Mutations in a nanobody designed against bacterial thymidine kinase

Target, bacterial thymidine kinase: MAKLYFRYGVMGSSKTANALMVRYNYEERGQEALLVKPAIDQRDGARFVASRAGLSNPCIYFSDLRAMSPEELKPYACVIVDEAQFLSKEEVQYLTHLVDDLNLPVICYGLRADFRGDLFPGSQELLSCADIIEEIKTICWCGKKATCNARFDAQGHVLKEGEQVVLGANDQYIGLCRKHWKEGNLGPDWRKTLPGEAE

Starting nanobody (both chains numbered sequentially): QVKLQESGGGLVQPGESLTLSCAVSVRLSRIVEMGWYRQAPGKQREMVASIKRSGRTLYLDSVKGRFTVSRDNTKNTVKLQMNSLKPEDTAIYYCNANVPERGEFYNYWGQGTQVTVSS

Computed backbone of the complex, before any changes:
């Protein structure tokens, strides 16, 4: 029987890489996985999902998924939703319909909470109704488990207030344990997490 | 290494047709999804049409009914038939191939071909 999964992690966890590996495993066996993202996420280009290595994969928007008939959907082995934190309650409820009525597995990847410590709407609904909830673990610079998302500016100042979603901003994100998130402490090597700041 | 070569672009009048072709250096059975993408000046690249290994197709809403993507496994080519062209279809059109290798997917892109629909 098909299940709804929510696999969450902080920034810097391997969420997107995990999602693409699931797609790879299905396609290698001659089955198709449908890769979906919300239209609000255009960072990787329209209708693409990119890993940290810069490799990208074609995907559809959630609105494209909604427009597909049951006959169009049934040949897929699963639906993979990246950036699921951005989904609305109604969109998550639609995913439960795919699972319950079409027997179509749905695997959602995303963040749990934003940089302010508040749940994203999609994450809140998935935590309430997913059949299987899994954490994709990573560590803070201090070695403890990272559980918080920190947003910081180009000068290394950790931000605690602002819009939940800011597209095109220069700010960066890193996963921290709760202690270091509260302190605004990015650790000694935070500059290495910046795009293009490799040694 | 997968190589893609587009052809068939050009200048046309509104309402006319063009056929774009993409020659691929590997068997199409190795490619899980082929697509046509376009980019107009000052805009983000957008998917126009794609065709999966299974033959299933997807289209941008604004081109549904006017454009048809198809493939020929014997010629290792993918085509985009563009009918009833409009000035807003003006863009550089790129062929894309999504290929699984060693646990990852790679995207290969052609160099692009210009399509211009005069206003």
């Amino acid at each position: 029987m098909a299940k709804l999964y929510f696999r969450y992690g902080v920034m810097g966890s391997s969420k997107t890489a995990n999602a693409l590996m699931v797609r790879y495993n299905y396609e290698e066996r001659g089955q198709e996985a449908l890769l979906v993202k919300p239209a609000i996420d255009q960072r990787d280009g329209a209708r693409f999902v990119a890993s940290r290595a810069g490799l990208s994969n074609p995907c559809i928007y959630f609105s494209d998924l909604r427009a597909m008939s049951p006959e169009e959907l049934k040949p897929y082995a699963c639906v993979i939703v990246d950036e699921a934190q951005f989904l609305s309650k109604e969109e998550v409820q639609y995913l439960t319909h795919l699972v319950d009525d079409l027997n179509l597995p749905v695997i959602c990847y995303g963040l749990r909470a934003d940089f302010r410590g508040d749940l994203f709407p999609g994450s809140q609904e998935l935590l309430s109704c997913a059949d299987i909830i899994e954490e994709i673990k990573t560590i803070c610079w201090c070695g403890k488990k990272a559980t918080c998302n920190a947003r910081f500016d180009a000068q290394g100042h950790v931000l605690k207030e602002g819009e939940q979603v800011v597209l095109g901003a220069n700010d960066q994100y890193i996963g921290l344990c709760r202690k270091h998130w509260k302190e605004g402490n990015l650790g000694p090597d935070w500059r290495k997490t910046l795009p293009g700041e490799a040694e | 290494q997968v190589k893609l070569q587009e052809s068939g672009g050009g200048l046309v009048q509104p309402g006319e047709s063009l056929t774009l072709s993409c020659a691929v250096s590997v068997r199409l059975s190795r490619i899980v999804e082929m697509g046509w993408y376009r980019q107009a000046p000052g805009k983000q690249r957008e998917m126009v049409a794609s065709i999966k290994r299974s033959g299933r197709t997807l289209y941008l809403d604004s081109v549904k009914g006017r454009f048809t993507v198809s493939r020929d496994n014997t010629k290792n080519t993918v085509k985009l038939q563009m009918n009833s062209l409009k000035p807003e279809d003006t863009a550089i059109y790129y062929c894309n191939a999504n290929v699984p290798e060693r646990g990852e997917f790679y995207n290969y892109w052609g160099q692009g071909t210009q399509v211009t629909v005069s206003s």

All structures and binding outcomes here were predicted, and no affinity measurements support them.

The first variant, E104Y, replaced a CDR3 glutamate that lay against target L55. It was a far better predicted binder than the starting design and became the baseline. The tyrosine kept L55 and also reached target A17, L20 and M21, while the backbone of binder F105 gained a hydrogen bond to target N57. An aromatic ring probably suited this nonpolar patch better than a carboxylate.

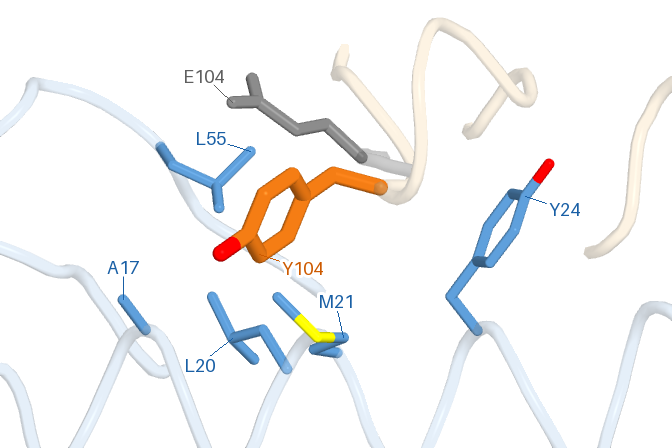
E104Y near target A17, L20, M21 and L55, with the old side chain gray, the new one orange and target residues blue. These views use one predicted model apiece and draw its polar contacts as dashes; the text goes by what most predictions agree on, which may be fewer bonds.

V32S changed a CDR1 valine that rested on target E27. The variant ranked worse than the baseline. Serine formed a hydrogen bond to E27, but binder R53 lost its bond to that residue's backbone, and binder Y104 left target A17 and L20. The new polar contact apparently did not compensate.

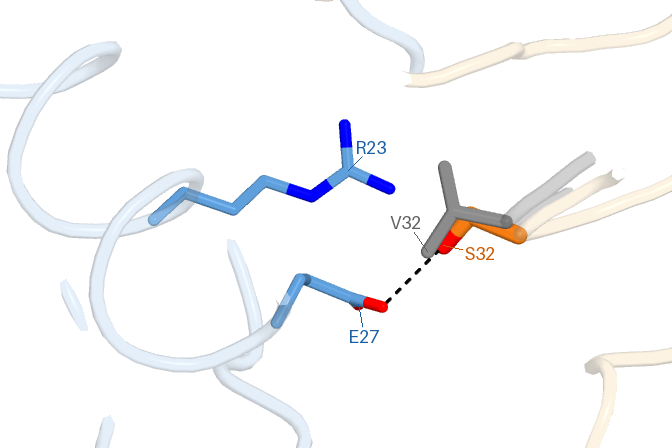
V32S beside target R23 and E27.

F105Y added a hydroxyl to a CDR3 ring that touched target R23, Y24, E27 and E28. The mutation was expected to reduce affinity greatly. No reliable binding arrangement emerged, so the cause was uncertain, although the enclosed ring may have had no room for a hydroxyl.

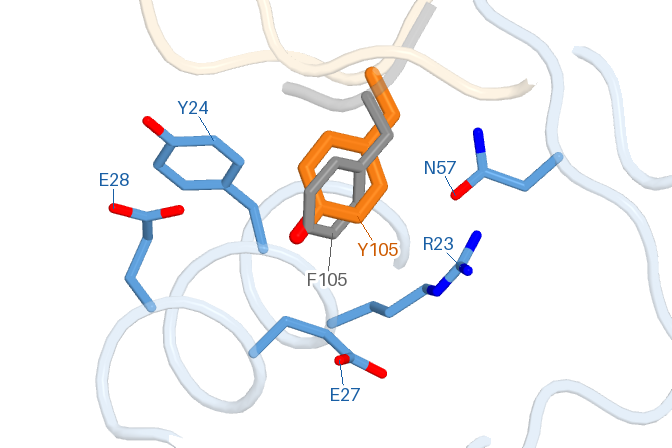
F105Y among target R23, Y24, E27, E28 and N57.

Y104F removed the hydroxyl from the tyrosine covering target A17, L20, M21 and L55. This variant came out far behind in the prediction. Phenylalanine retained only L55, and the backbone bond from binder F105 to target N57 disappeared. A ring alone was evidently insufficient. The hydroxyl may have supplied reach or positioning, though no hydrogen bond from it to the target was seen.

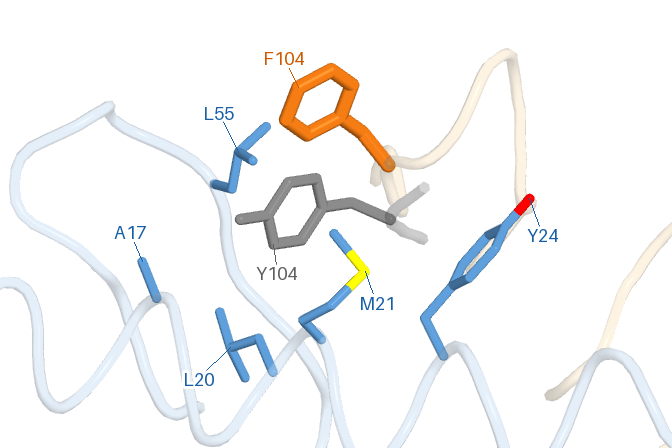
Y104F with target A17, L20, M21, Y24 and L55.

P100L replaced a CDR3 proline that only grazed target Y24 and E28. The modelled interaction became much weaker. Leucine made fuller contact with both residues, but binder Y104 withdrew from target A17 and L20. Proline's rigidity may have helped hold the loop in a shape that seated the tyrosine.

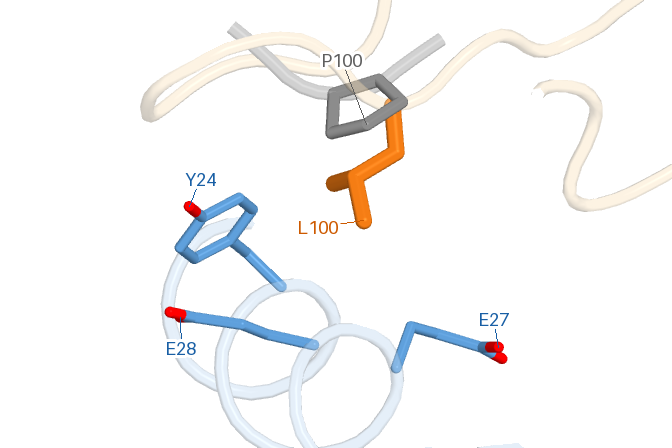
P100L next to target Y24, E27 and E28.

Y104Q put a flexible amide in place of the tyrosine on target A17, L20, M21 and L55. It was a much poorer predicted binder. Like glutamate and phenylalanine, glutamine touched only L55, which suggested that covering the patch required both the ring and its hydroxyl.

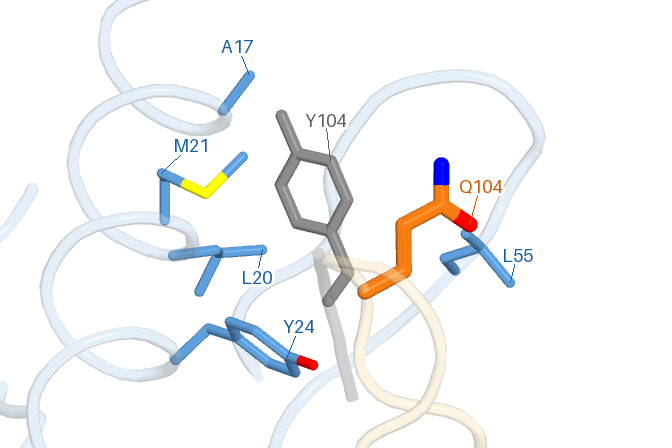
Y104Q facing target A17, L20, M21, Y24 and L55.

N98Q lengthened a CDR3 side chain that hydrogen-bonded to target R23 and lay against target P58. The variant came out ahead in the prediction, and E104Y/N98Q became the baseline. Glutamine kept the same partners, so its own contacts did not explain the gain. Elsewhere, binder K52 formed a salt bridge with target E32 and binder Y106 reached target G54, while binder S54 lost its hydrogen bond to E32. The longer amide may have let the loops settle differently.

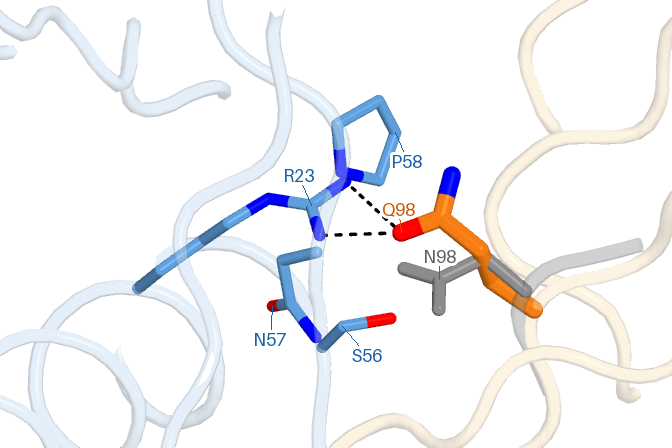
N98Q near target R23, S56, N57 and P58.

R56L replaced a CDR2 arginine that formed a salt bridge with target E32, touched target P75 and hydrogen-bonded to target Y76. Predicted affinity fell. Leucine stayed against these residues but could form neither polar bond. Binder K52 and S54 made new polar contacts with the target, which apparently did not make up the loss.

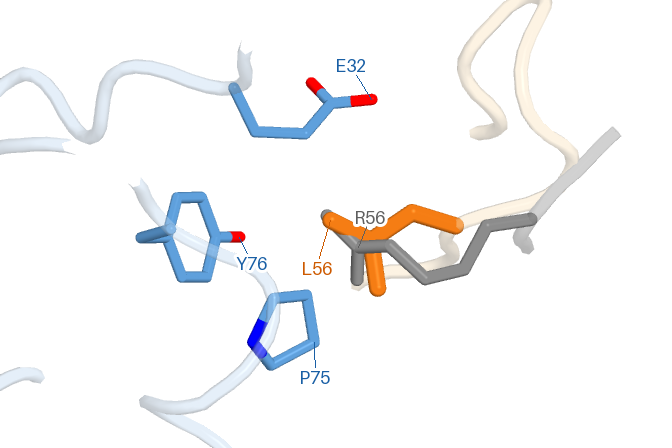
R56L beside target E32, P75 and Y76.

V32S was then applied to the current baseline, where the valine still rested on target E27. This time it ranked far worse. Serine made only marginal contact with E27, and salt bridges from binder K52 to target E32 and from binder R53 to target E28 were lost, although others formed. In both backgrounds, valine's bulk seemed to support neighboring contacts.

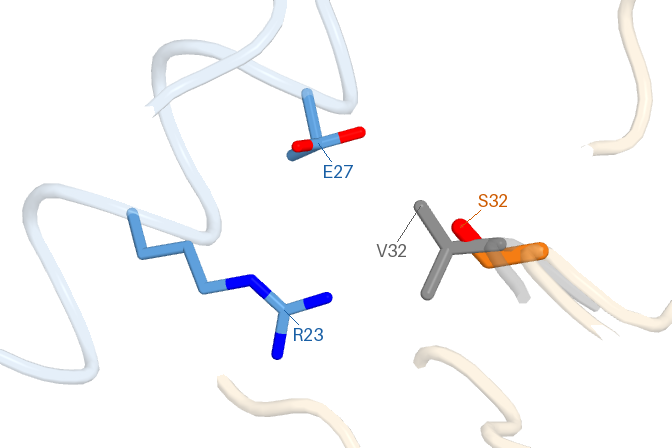
V32S in the E104Y/N98Q background, with target R23 and E27.

N107R replaced a CDR3 asparagine that hydrogen-bonded to both the backbone and side chain of target S56. The result was a far poorer predicted binder, with no dependable placement on the target. A long, charged arginine probably could not reproduce the close bonding of the short amide.

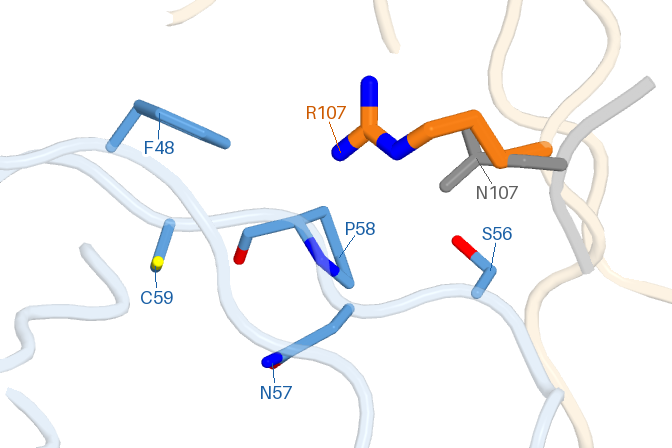
N107R near target F48, S56, N57 and P58.

E33I removed the CDR1 carboxylate that formed a salt bridge with target R23. A large drop in affinity was expected, and the structure of the complex was left uncertain. Isoleucine could not pair with the arginine's charge, which was a plausible cause.

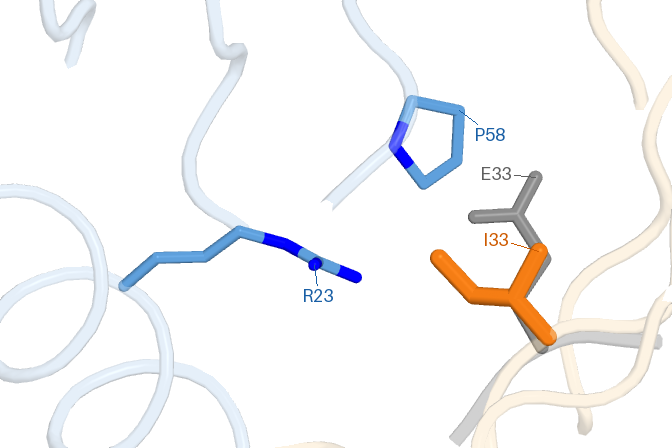
E33I opposite target R23 and P58.

Y106Q replaced the CDR3 ring lying over target G54 and L55. The variant fell far behind in the prediction. Glutamine made no lasting contact with the target, binder P100 left target Y24, and binder Y104 left target A17 and L20. The ring therefore appeared to steady the surrounding loop as well as cover its own site.

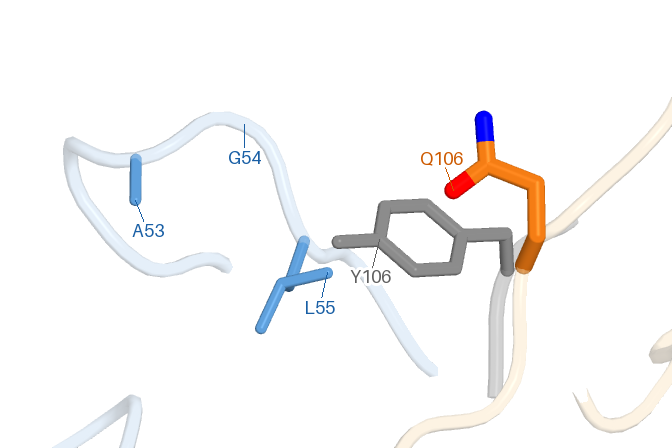
Y106Q with target A53, G54 and L55.

K52R exchanged a CDR2 lysine that paired with target E32 and sat near the like charge of target R23. The modelled interaction weakened. Arginine kept the E32 salt bridge and added one to target E27, but it remained close to R23, and binder Y106 lost target G54. These contacts gave no clear explanation, though the larger cation may have fitted poorly beside R23.

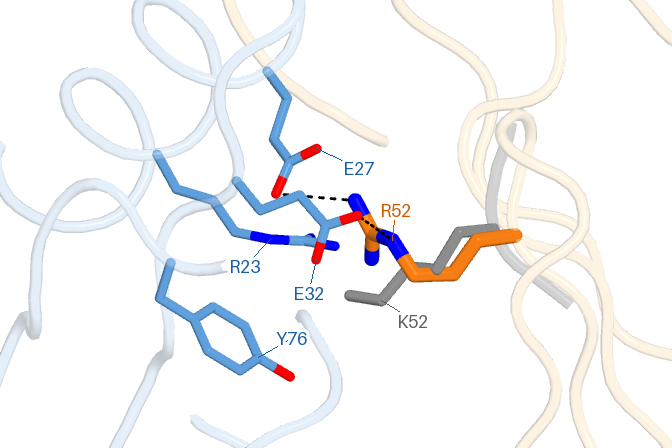
K52R among target R23, E27, E32 and Y76.

Q98T shortened the side chain that hydrogen-bonded to target R23 and touched target P58. It ranked far worse, and the prediction did not settle on a trustworthy complex. Short, branched threonine may have been unable to reach R23 as asparagine and glutamine had.

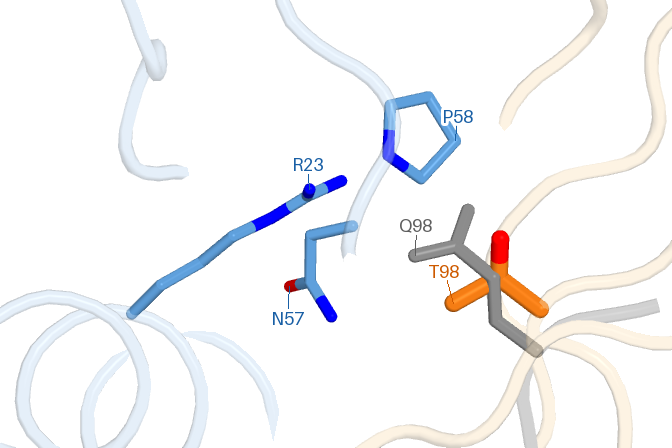
Q98T near target R23, N57 and P58.

R56W substituted a bulky ring for the arginine engaging target E32, P75 and Y76. This was expected to reduce affinity sharply, and no credible bound arrangement was found. Like leucine, tryptophan lacked the charge to pair with E32, and its rigid bulk may have added a poor fit.

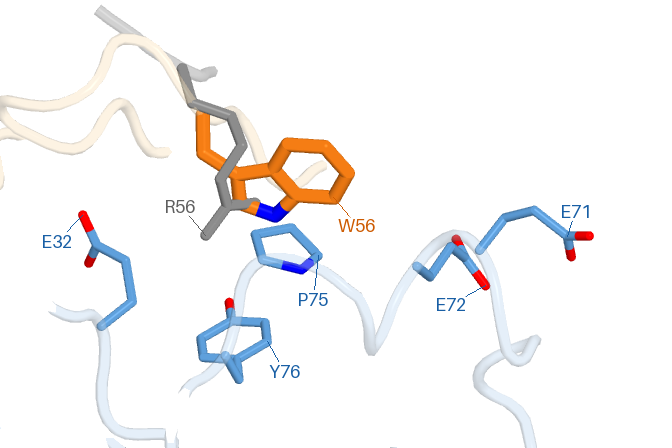
R56W with target E32, E71, E72, P75 and Y76.

The best design overall was E104Y/N98Q, a far better predicted binder than the starting nanobody, with a confidently modelled interface.

Final nanobody: QVKLQESGGGLVQPGESLTLSCAVSVRLSRIVEMGWYRQAPGKQREMVASIKRSGRTLYLDSVKGRFTVSRDNTKNTVKLQMNSLKPEDTAIYYCNAQVPERGYFYNYWGQGTQVTVSS

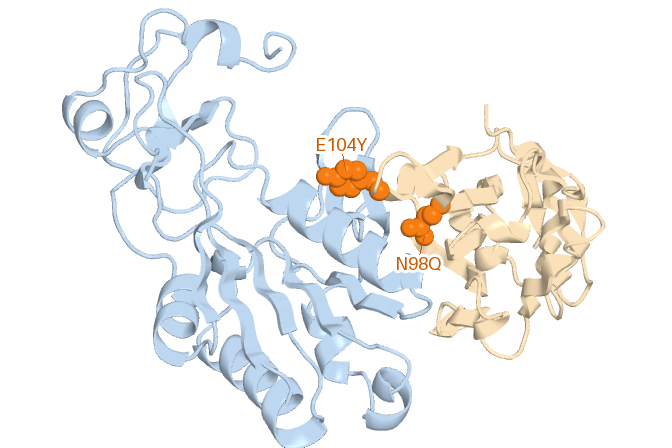
The final complex, with the target pale blue, the binder pale orange and the mutated side chains Q98 and Y104 as orange spheres.

Against this target, the predictions favored an interface carried by aromatic residues in CDR3: tyrosine at binder position 104 over target A17, L20, M21 and L55, phenylalanine at 105 against target R23, Y24, E27 and E28, and tyrosine at 106 on target G54 and L55. Around these, they favored an amide at binder position 98, preferably glutamine, and a carboxylate at 33, both meeting target R23, along with asparagine at 107 for target S56. Target E32 was best served by binder K52 and R56, while binder V32 and P100 appeared to support neighboring contacts. The predictions disfavored swapping tyrosine and phenylalanine at 104 or 105, replacing the rings at 104 or 106 with glutamine, and exchanging the charges at 33 or 56 for hydrophobic side chains. They also disfavored added local contacts that came at the expense of others, especially those of binder Y104.